# Designing a nanobody against bacterial thioredoxin

A leucine in a surface loop of bacterial thioredoxin offers a hydrophobic foothold among mostly polar and acidic neighbours. This patch is the target site for a 117-residue nanobody. All structures and outcomes here come from computation, not from experiment.

Target sequence: MGSSHVIEVNDLNFAQEVLQTDTPVLVDFSASWCAPCKRLAPIVDEIAAETAGEVKVVKLDVDASPEAAQRFGIRGLPTVVAFQKGEPVGRHVGLTNKKTLLALLGR

Starting nanobody: QVQLQESGGGLVEAGGSLRLSCLGSGLAFRLNYTGWFRQAPGKEREFVASINRNTGTANYADSVKGRFTISRDNAKNTVYLQMSSLKPEDTAVYYCAGSLSSGKLVWGQGTQVTVSS

Predicted complex (target, then binder):
């Protein structure tokens, strides 16, 4: 379940959308076979809508785009990683709630 | 290996349309994504669009969303960029790129698109 507020990224545009921006970014690392990823998706959608213009929220399919997942050591799904000015500043592995994910960016 | 060759660039008036093609050869069927970047004079190369070769799922940069459509023909190892409602700011060299399963990018040679006002 996708939202127009969540940007899909892949190995071609990850650097531009996540690493080469001053906007804080939440990256939802997921896969189509991952049931808890599907349960996290509406929470990620809510964050994207609530923080539009302040936080960029993106989703990456680790099977189709494995480079970023390998680079950042993604071992389990879902994993959400917060980025600030191209650097990871927090991460959470597993299903969680909105408050925990916002806290990755100090909110 | 994988090689990518662009075609279809040219001069077009503002508001016009062009269709770019990206022909893959060699092991092009192994690309997960193929897409387009562009580089205007004096600017950094920027992402334009990508397509998942297996699912057909497309992504677009905000600046081209609603005006450009990416598509693929896997039987011909070709990816297309249909550009419509072109603006002078779309003037650039357009590069085809593909992502290998290793994460490495493969680039074409580029094709010039010039949009006159």
């Amino acid at each position: 379940m996708g939202s127009s507020h969540v940007i899909e990224v892949n190995d071609l545009n990850f650097a531009q959308e996540v690493l080469q921006t001053d906007t804080p970014v939440l990256v939802d690392f997921s896969a189509s076979w991952c049931a808890p990823c599907k349960r996290l998706a509406p929470i990620v959608d809510e964050i994207a809508a609530e923080t539009a213009g302040e936080v960029k929220v993106v989703k990456l399919d680790v099977d189709a785009s494995p480079e970023a997942a390998q680079r950042f050591g993604i071992r389990g799904l879902p994993t959400v990683v917060a980025f600030q000015k191209g650097e990871p500043v927090g991460r959470h592995v597993g299903l969680t709630n909105k408050k925990t994910l916002l806290a990755l960016l100090g909110r | 290996q994988v090689q990518l060759q662009e075609s279809g660039g040219g001069l077009v008036e503002a508001g016009g349309s062009l269709r770019l093609s990206c022909l893959g050869s060699g092991l092009a069927f192994r690309l997960n994504y193929t897409g387009w970047f562009r580089q205007a004079p004096g600017k950094e190369r920027e992402f334009v669009a990508s397509i998942n070769r297996n699912t057909g799922t497309a992504n677009y940069a905000d600046s081209v969303k609603g005006r450009f459509t990416i598509s693929r023909d896997n039987a011909k190892n070709t990816v297309y960029l249909q550009m419509s409602s072109l603006k002078p700011e779309d003037t650039a060299v357009y590069y085809c790129a593909g992502s290998l399963s290793s994460g490495k990018l493969v680039w074409g040679q580029g094709t010039q698109v010039t949009v006159s006002s």

Numbering runs sequentially along each chain, with no antibody scheme. At the start, binder Y33, F37 and S99 surround that leucine, target L12. In CDR2, the second of the nanobody's three binding loops, S50 hydrogen-bonds to target N10 and N59 to the backbone of target E8. Each trial edits the best binder so far, called the working design, and is compared with it.

1. Do T34→I in CDR1 and G103→K in CDR3 reduce how well the binder holds the target? No, the predicted hold is about the same. Isoleucine only grazes target L12, as threonine does. The lysine rests against target Q70, where glycine merely brushes target E67, and framework F47 gains contact with target L12 and Q16. These additions bring no clear advantage, so neither edit is kept.

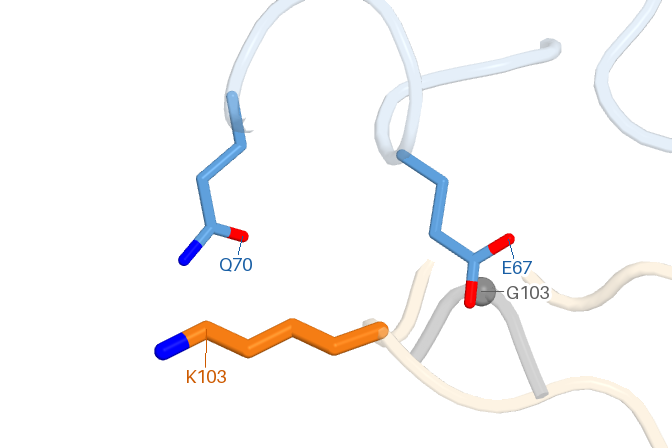
G103→K beside target E67 and Q70, with the old side chain in gray, the new one in orange and target residues in blue. Dashes in these pictures mark polar contacts in a single prediction; a bond that most other predictions lack is treated as absent in the text.

2. Does T57→Y in CDR2 favour binding or disfavour it? It strongly favours predicted binding. Threonine hardly reaches target E8, whereas tyrosine lies against it and hydrogen-bonds to its backbone. Binder Y33 also gains a hydrogen bond to that glutamate, and F47 settles against target L12 and Q16. Tyrosine probably suits this exposed loop by offering both a broad ring and a polar tip. The edit enters the working design.

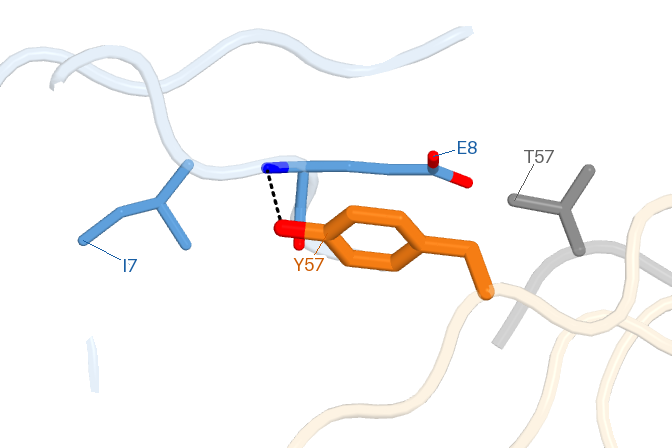
T57→Y beside target I7 and E8.

3. Do G35→P in CDR1 and L100→F in CDR3 improve recognition of the target? No, predicted recognition worsens greatly. The original residues lightly touch target L12 and P66, respectively, but the variant cannot be placed reliably on the target. Proline may distort the backbone, or phenylalanine may crowd the interface. Their effects cannot be separated, and both are dropped.

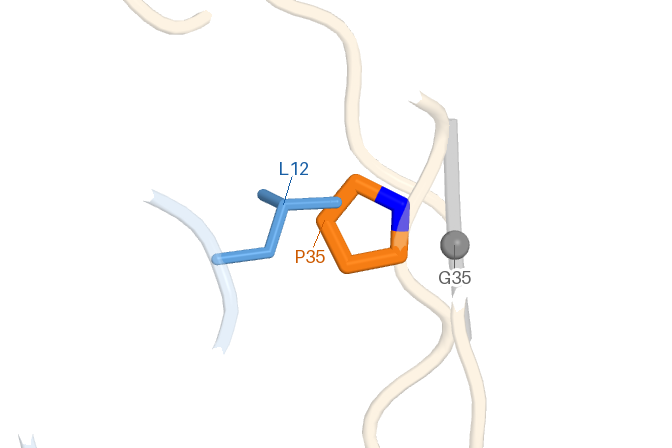
G35→P near target L12, with the variant laid onto the working design's pose.

4. Is there any binding benefit from N59→Q in CDR2 with G98→L in CDR3? None; the pair is a large predicted liability. Glutamine keeps the bond to the backbone of target E8 and adds bonds to target N10 and N13. Leucine, however, loses glycine's faint contact with target L12, and neighbouring binder S99 stops packing there. Disturbed packing may outweigh the extra hydrogen bonds, though neither edit is tested alone. Both are discarded.

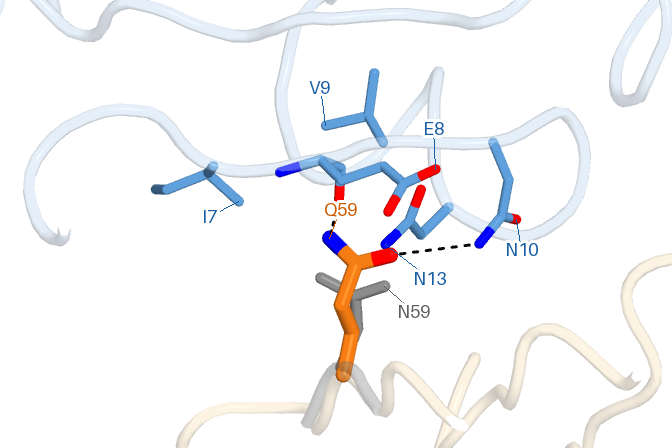
N59→Q among target I7, E8, V9, N10 and N13.

5. Does S101→P in CDR3 loosen the binder's hold? No, the modelled hold is essentially unaffected. Serine and proline both just skim target P66, so this peripheral position seems to tolerate a stiffer backbone without profiting from it. The working design keeps serine.

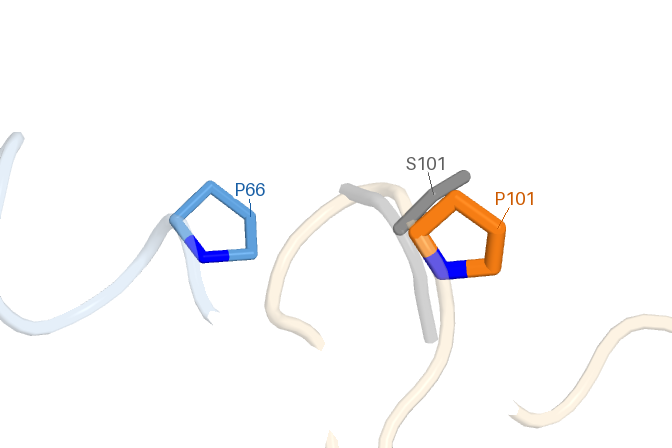
S101→P next to target P66.

6. Do S50→A and Y57→S, both in CDR2, favour binding or disfavour it? They strongly disfavour it in the prediction. Alanine lacks the hydroxyl that bonds to target N10. Serine at 57 can hydrogen-bond to target E8, but tyrosine's packing and backbone bond are gone. Two other contacts of the working design also disappear: binder N52's bond to target E8 and binder L105's packing against target L12. Either edit could be responsible, and neither is kept.

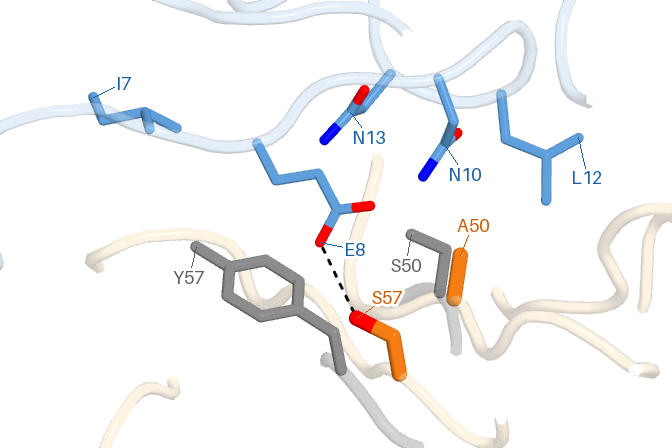
Y57→S and S50→A with target I7, E8, N10, L12 and N13.

7. Does N59→F in CDR2 confer improved recognition? No, computed recognition is far worse. Asparagine's amide bonds to the backbone of target E8, which a phenyl ring cannot do. Phenylalanine finds no stable contact, and binder Y33 loses its packing against target A64. The position appears to need a polar group, and asparagine stays.

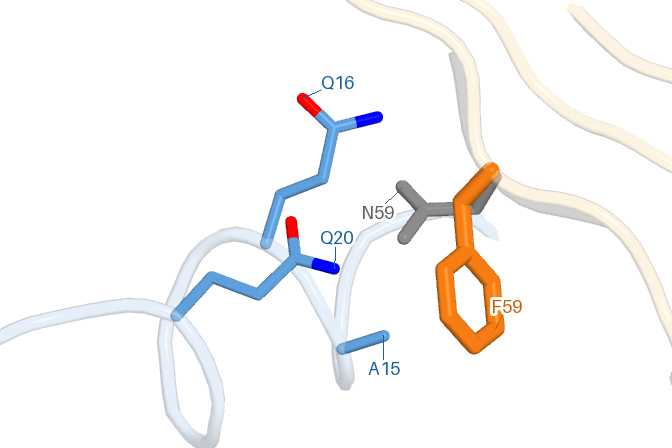
N59→F with target A15, Q16 and Q20, with the old binder laid onto the new pose.

8. Does any binding benefit come from A28→T and Y33→F in CDR1? Neither benefit nor harm is predicted. Position 28 makes no lasting contact in either form. Phenylalanine at 33 preserves the packing against target N10, L12 and A64 but gives up the hydrogen bond to target E8. Binder N52's bond to target E8 and L105's contact with target L12 also lapse. The ring at 33 therefore seems to matter more than its hydroxyl. The working design is unchanged.

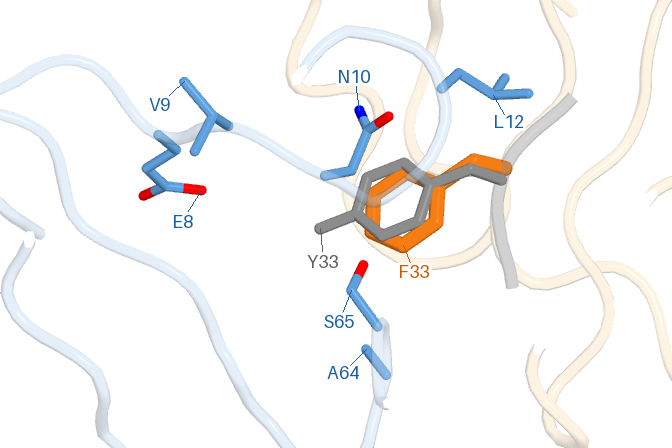
Y33→F among target E8, V9, N10, L12, A64 and S65.

9. Does S50→L in CDR2 weaken the hold on the target? Yes, the expected hold is greatly reduced. Serine hydrogen-bonds to target N10, while the leucine variant has no trustworthy bound arrangement from which to read contacts. A larger, nonpolar side chain plausibly removes the bond and overfills the space. Serine remains.

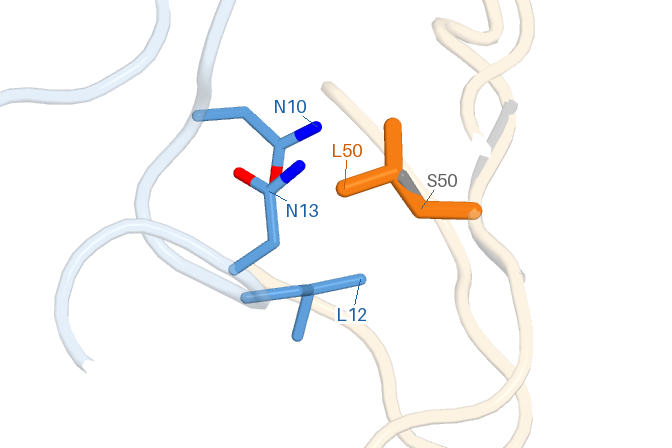
S50→L near target N10, L12 and N13, with the variant laid onto the working design's pose.

10. Does G98→W in CDR3 help binding or hinder it? It severely hinders predicted binding. Glycine lies just within reach of target L12; tryptophan makes no consistent target contact, and binder S99 loses its packing on that leucine. The same pattern accompanies G98→L in trial 4, suggesting that bulk here displaces the loop. The edit is dropped.

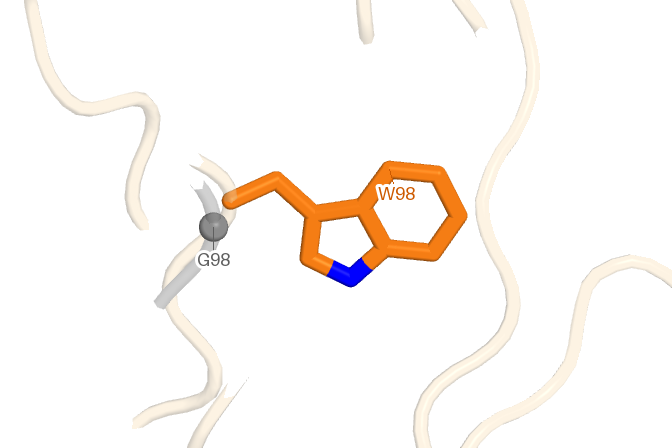
G98→W, with no target residue close enough to be drawn.

11. Does Y57→K improve recognition of the target? No, modelled recognition worsens sharply. Lysine still lies along target E8 and even forms a salt bridge with it, while binder N59 gains packing there. Yet tyrosine's bond to the backbone is lost, as is binder N52's bond to the same glutamate. An exposed charge pair is apparently a poor substitute, so tyrosine stays.

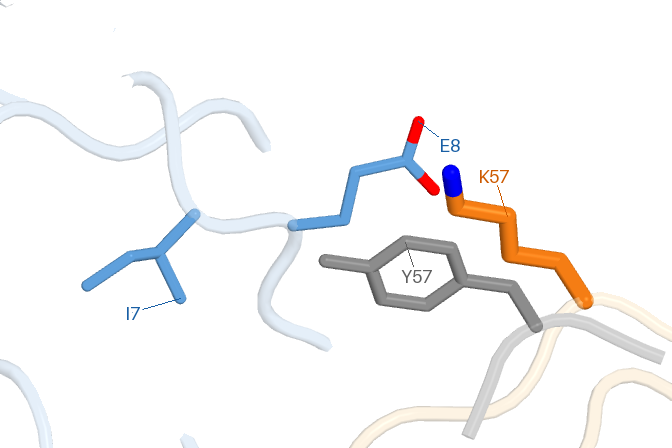
Y57→K beside target I7 and E8.

12. Is there any binding benefit from Y57→N? None; it is a major liability in the prediction. Asparagine can form hydrogen bonds, but it is probably too short here, since it replaces neither of tyrosine's contacts with target E8. Binder Y33 and N52 also lose their bonds to that residue, and L105 no longer packs against target L12. The edit is rejected.

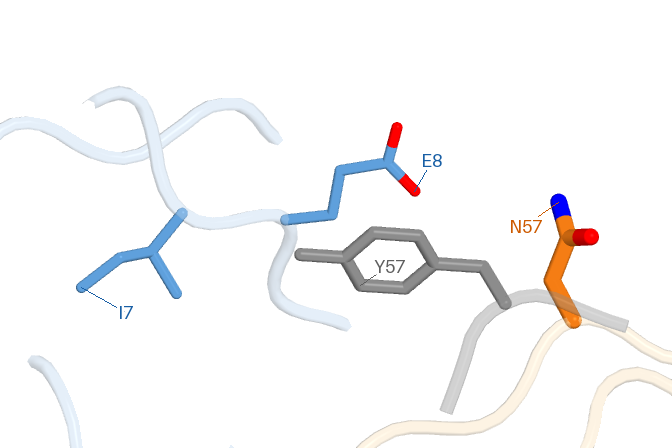
Y57→N beside target I7 and E8.

13. Do T34→I and Y57→T reduce the binder's hold? Yes, the predicted hold is much weaker. Position 34 still only grazes target L12, while threonine at 57 scarcely meets target E8. Binder Y33 and N52 lose their bonds to target E8, and S99 its packing on target L12. Because this reverses trial 2, losing tyrosine is the likelier cause. Neither edit is carried forward.

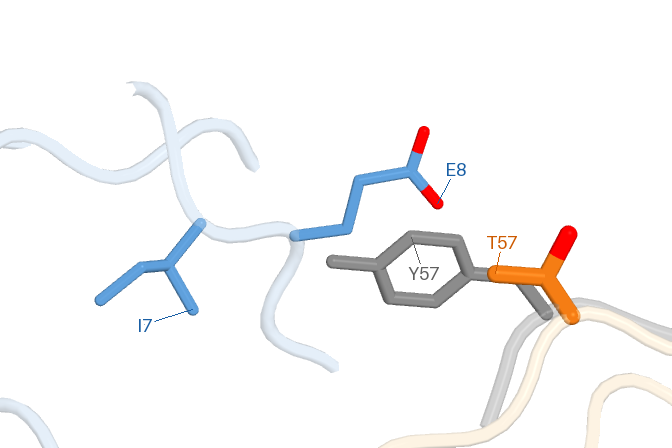
Y57→T beside target I7 and E8.

14. Does K104→G in CDR3 favour binding or disfavour it? It favours predicted binding. The lysine has no settled partner on the target, but with glycine the binder's backbone hydrogen-bonds to E67, on a target helix. Binder Y33 also gains packing against target E8. Glycine's flexibility may let the loop turn its backbone toward the helix. The edit joins the working design.

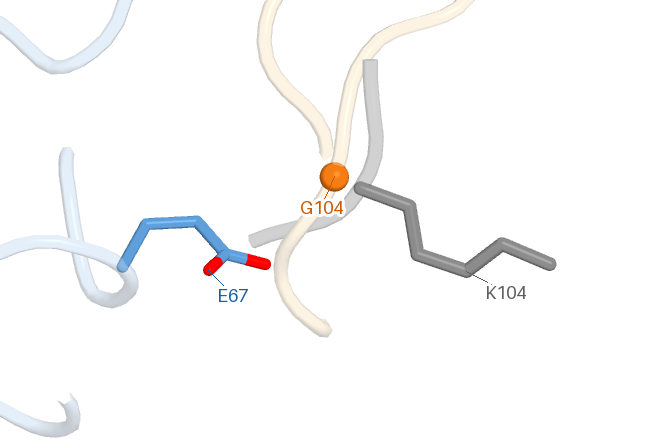
K104→G next to target E67.

15. Do T34→M in CDR1 and L105→K in CDR3 confer improved recognition? Yes, computed recognition improves. Methionine, like threonine, only brushes target L12. Lysine at 105 retains the packing against target L12 and adds a salt bridge to target E67, as suits a hydrocarbon stem with a charged tip. That is a plausible source of the gain, but neither edit is tested alone. Both are carried forward.

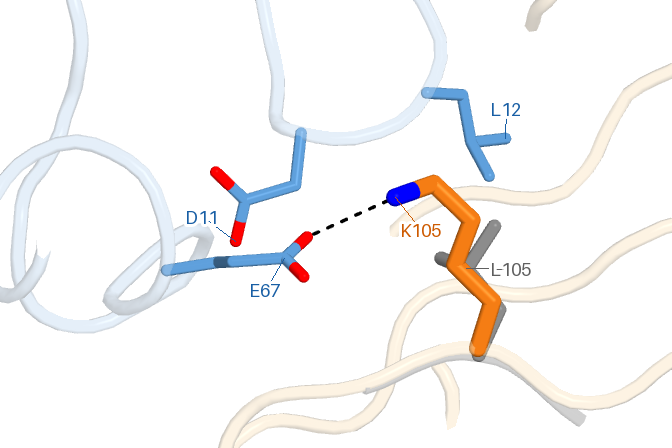
L105→K with target D11, L12 and E67.

16. Is any binding benefit gained from Y57→F in CDR2 with S99→G in CDR3? None; together they carry a heavy predicted cost. Phenylalanine still rests against target E8 but has no hydroxyl for the backbone bond. Glycine reduces serine's packing against target L12 to a glancing touch. Either loss or both could matter, and the edits are discarded.

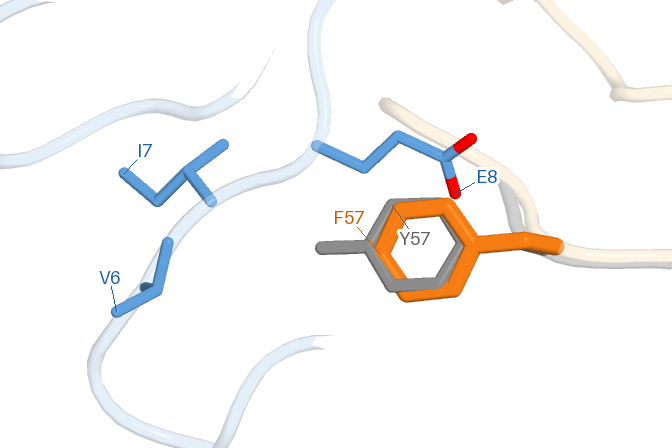
Y57→F beside target V6, I7 and E8.

The best design overall comes from trial 15 and carries T34→M, T57→Y, K104→G and L105→K. Its predicted binding is far better than that of the starting nanobody, and its interface is modelled with confidence.

Final nanobody: QVQLQESGGGLVEAGGSLRLSCLGSGLAFRLNYMGWFRQAPGKEREFVASINRNTGYANYADSVKGRFTISRDNAKNTVYLQMSSLKPEDTAVYYCAGSLSSGGKVWGQGTQVTVSS

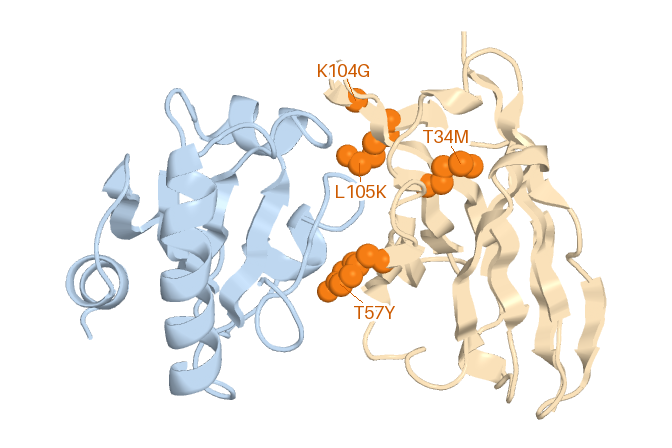
The final complex, with the target in pale blue, the binder in pale orange and side chains that differ from the start as orange spheres.

What does this target want from a binder? The predictions favour enclosing target L12 with binder F37, F47, S50, S99 and the stem of K105, while an aromatic ring at 33 covers target N10 and A64. Along the target loop, they favour tyrosine at 57, which both packs against target E8 and bonds to its backbone, supported by the small polar side chains of binder S50 and N59. Near target E67, they favour glycine at 104 and lysine at 105, the latter tested only with methionine at 34.

The changes to avoid are bulk at binder positions 50 and 98, a nonpolar ring at 59 and replacement of the tyrosine at 57, even by a residue that forms a salt bridge. Proline at 35 combined with phenylalanine at 100 is also predicted to fare badly.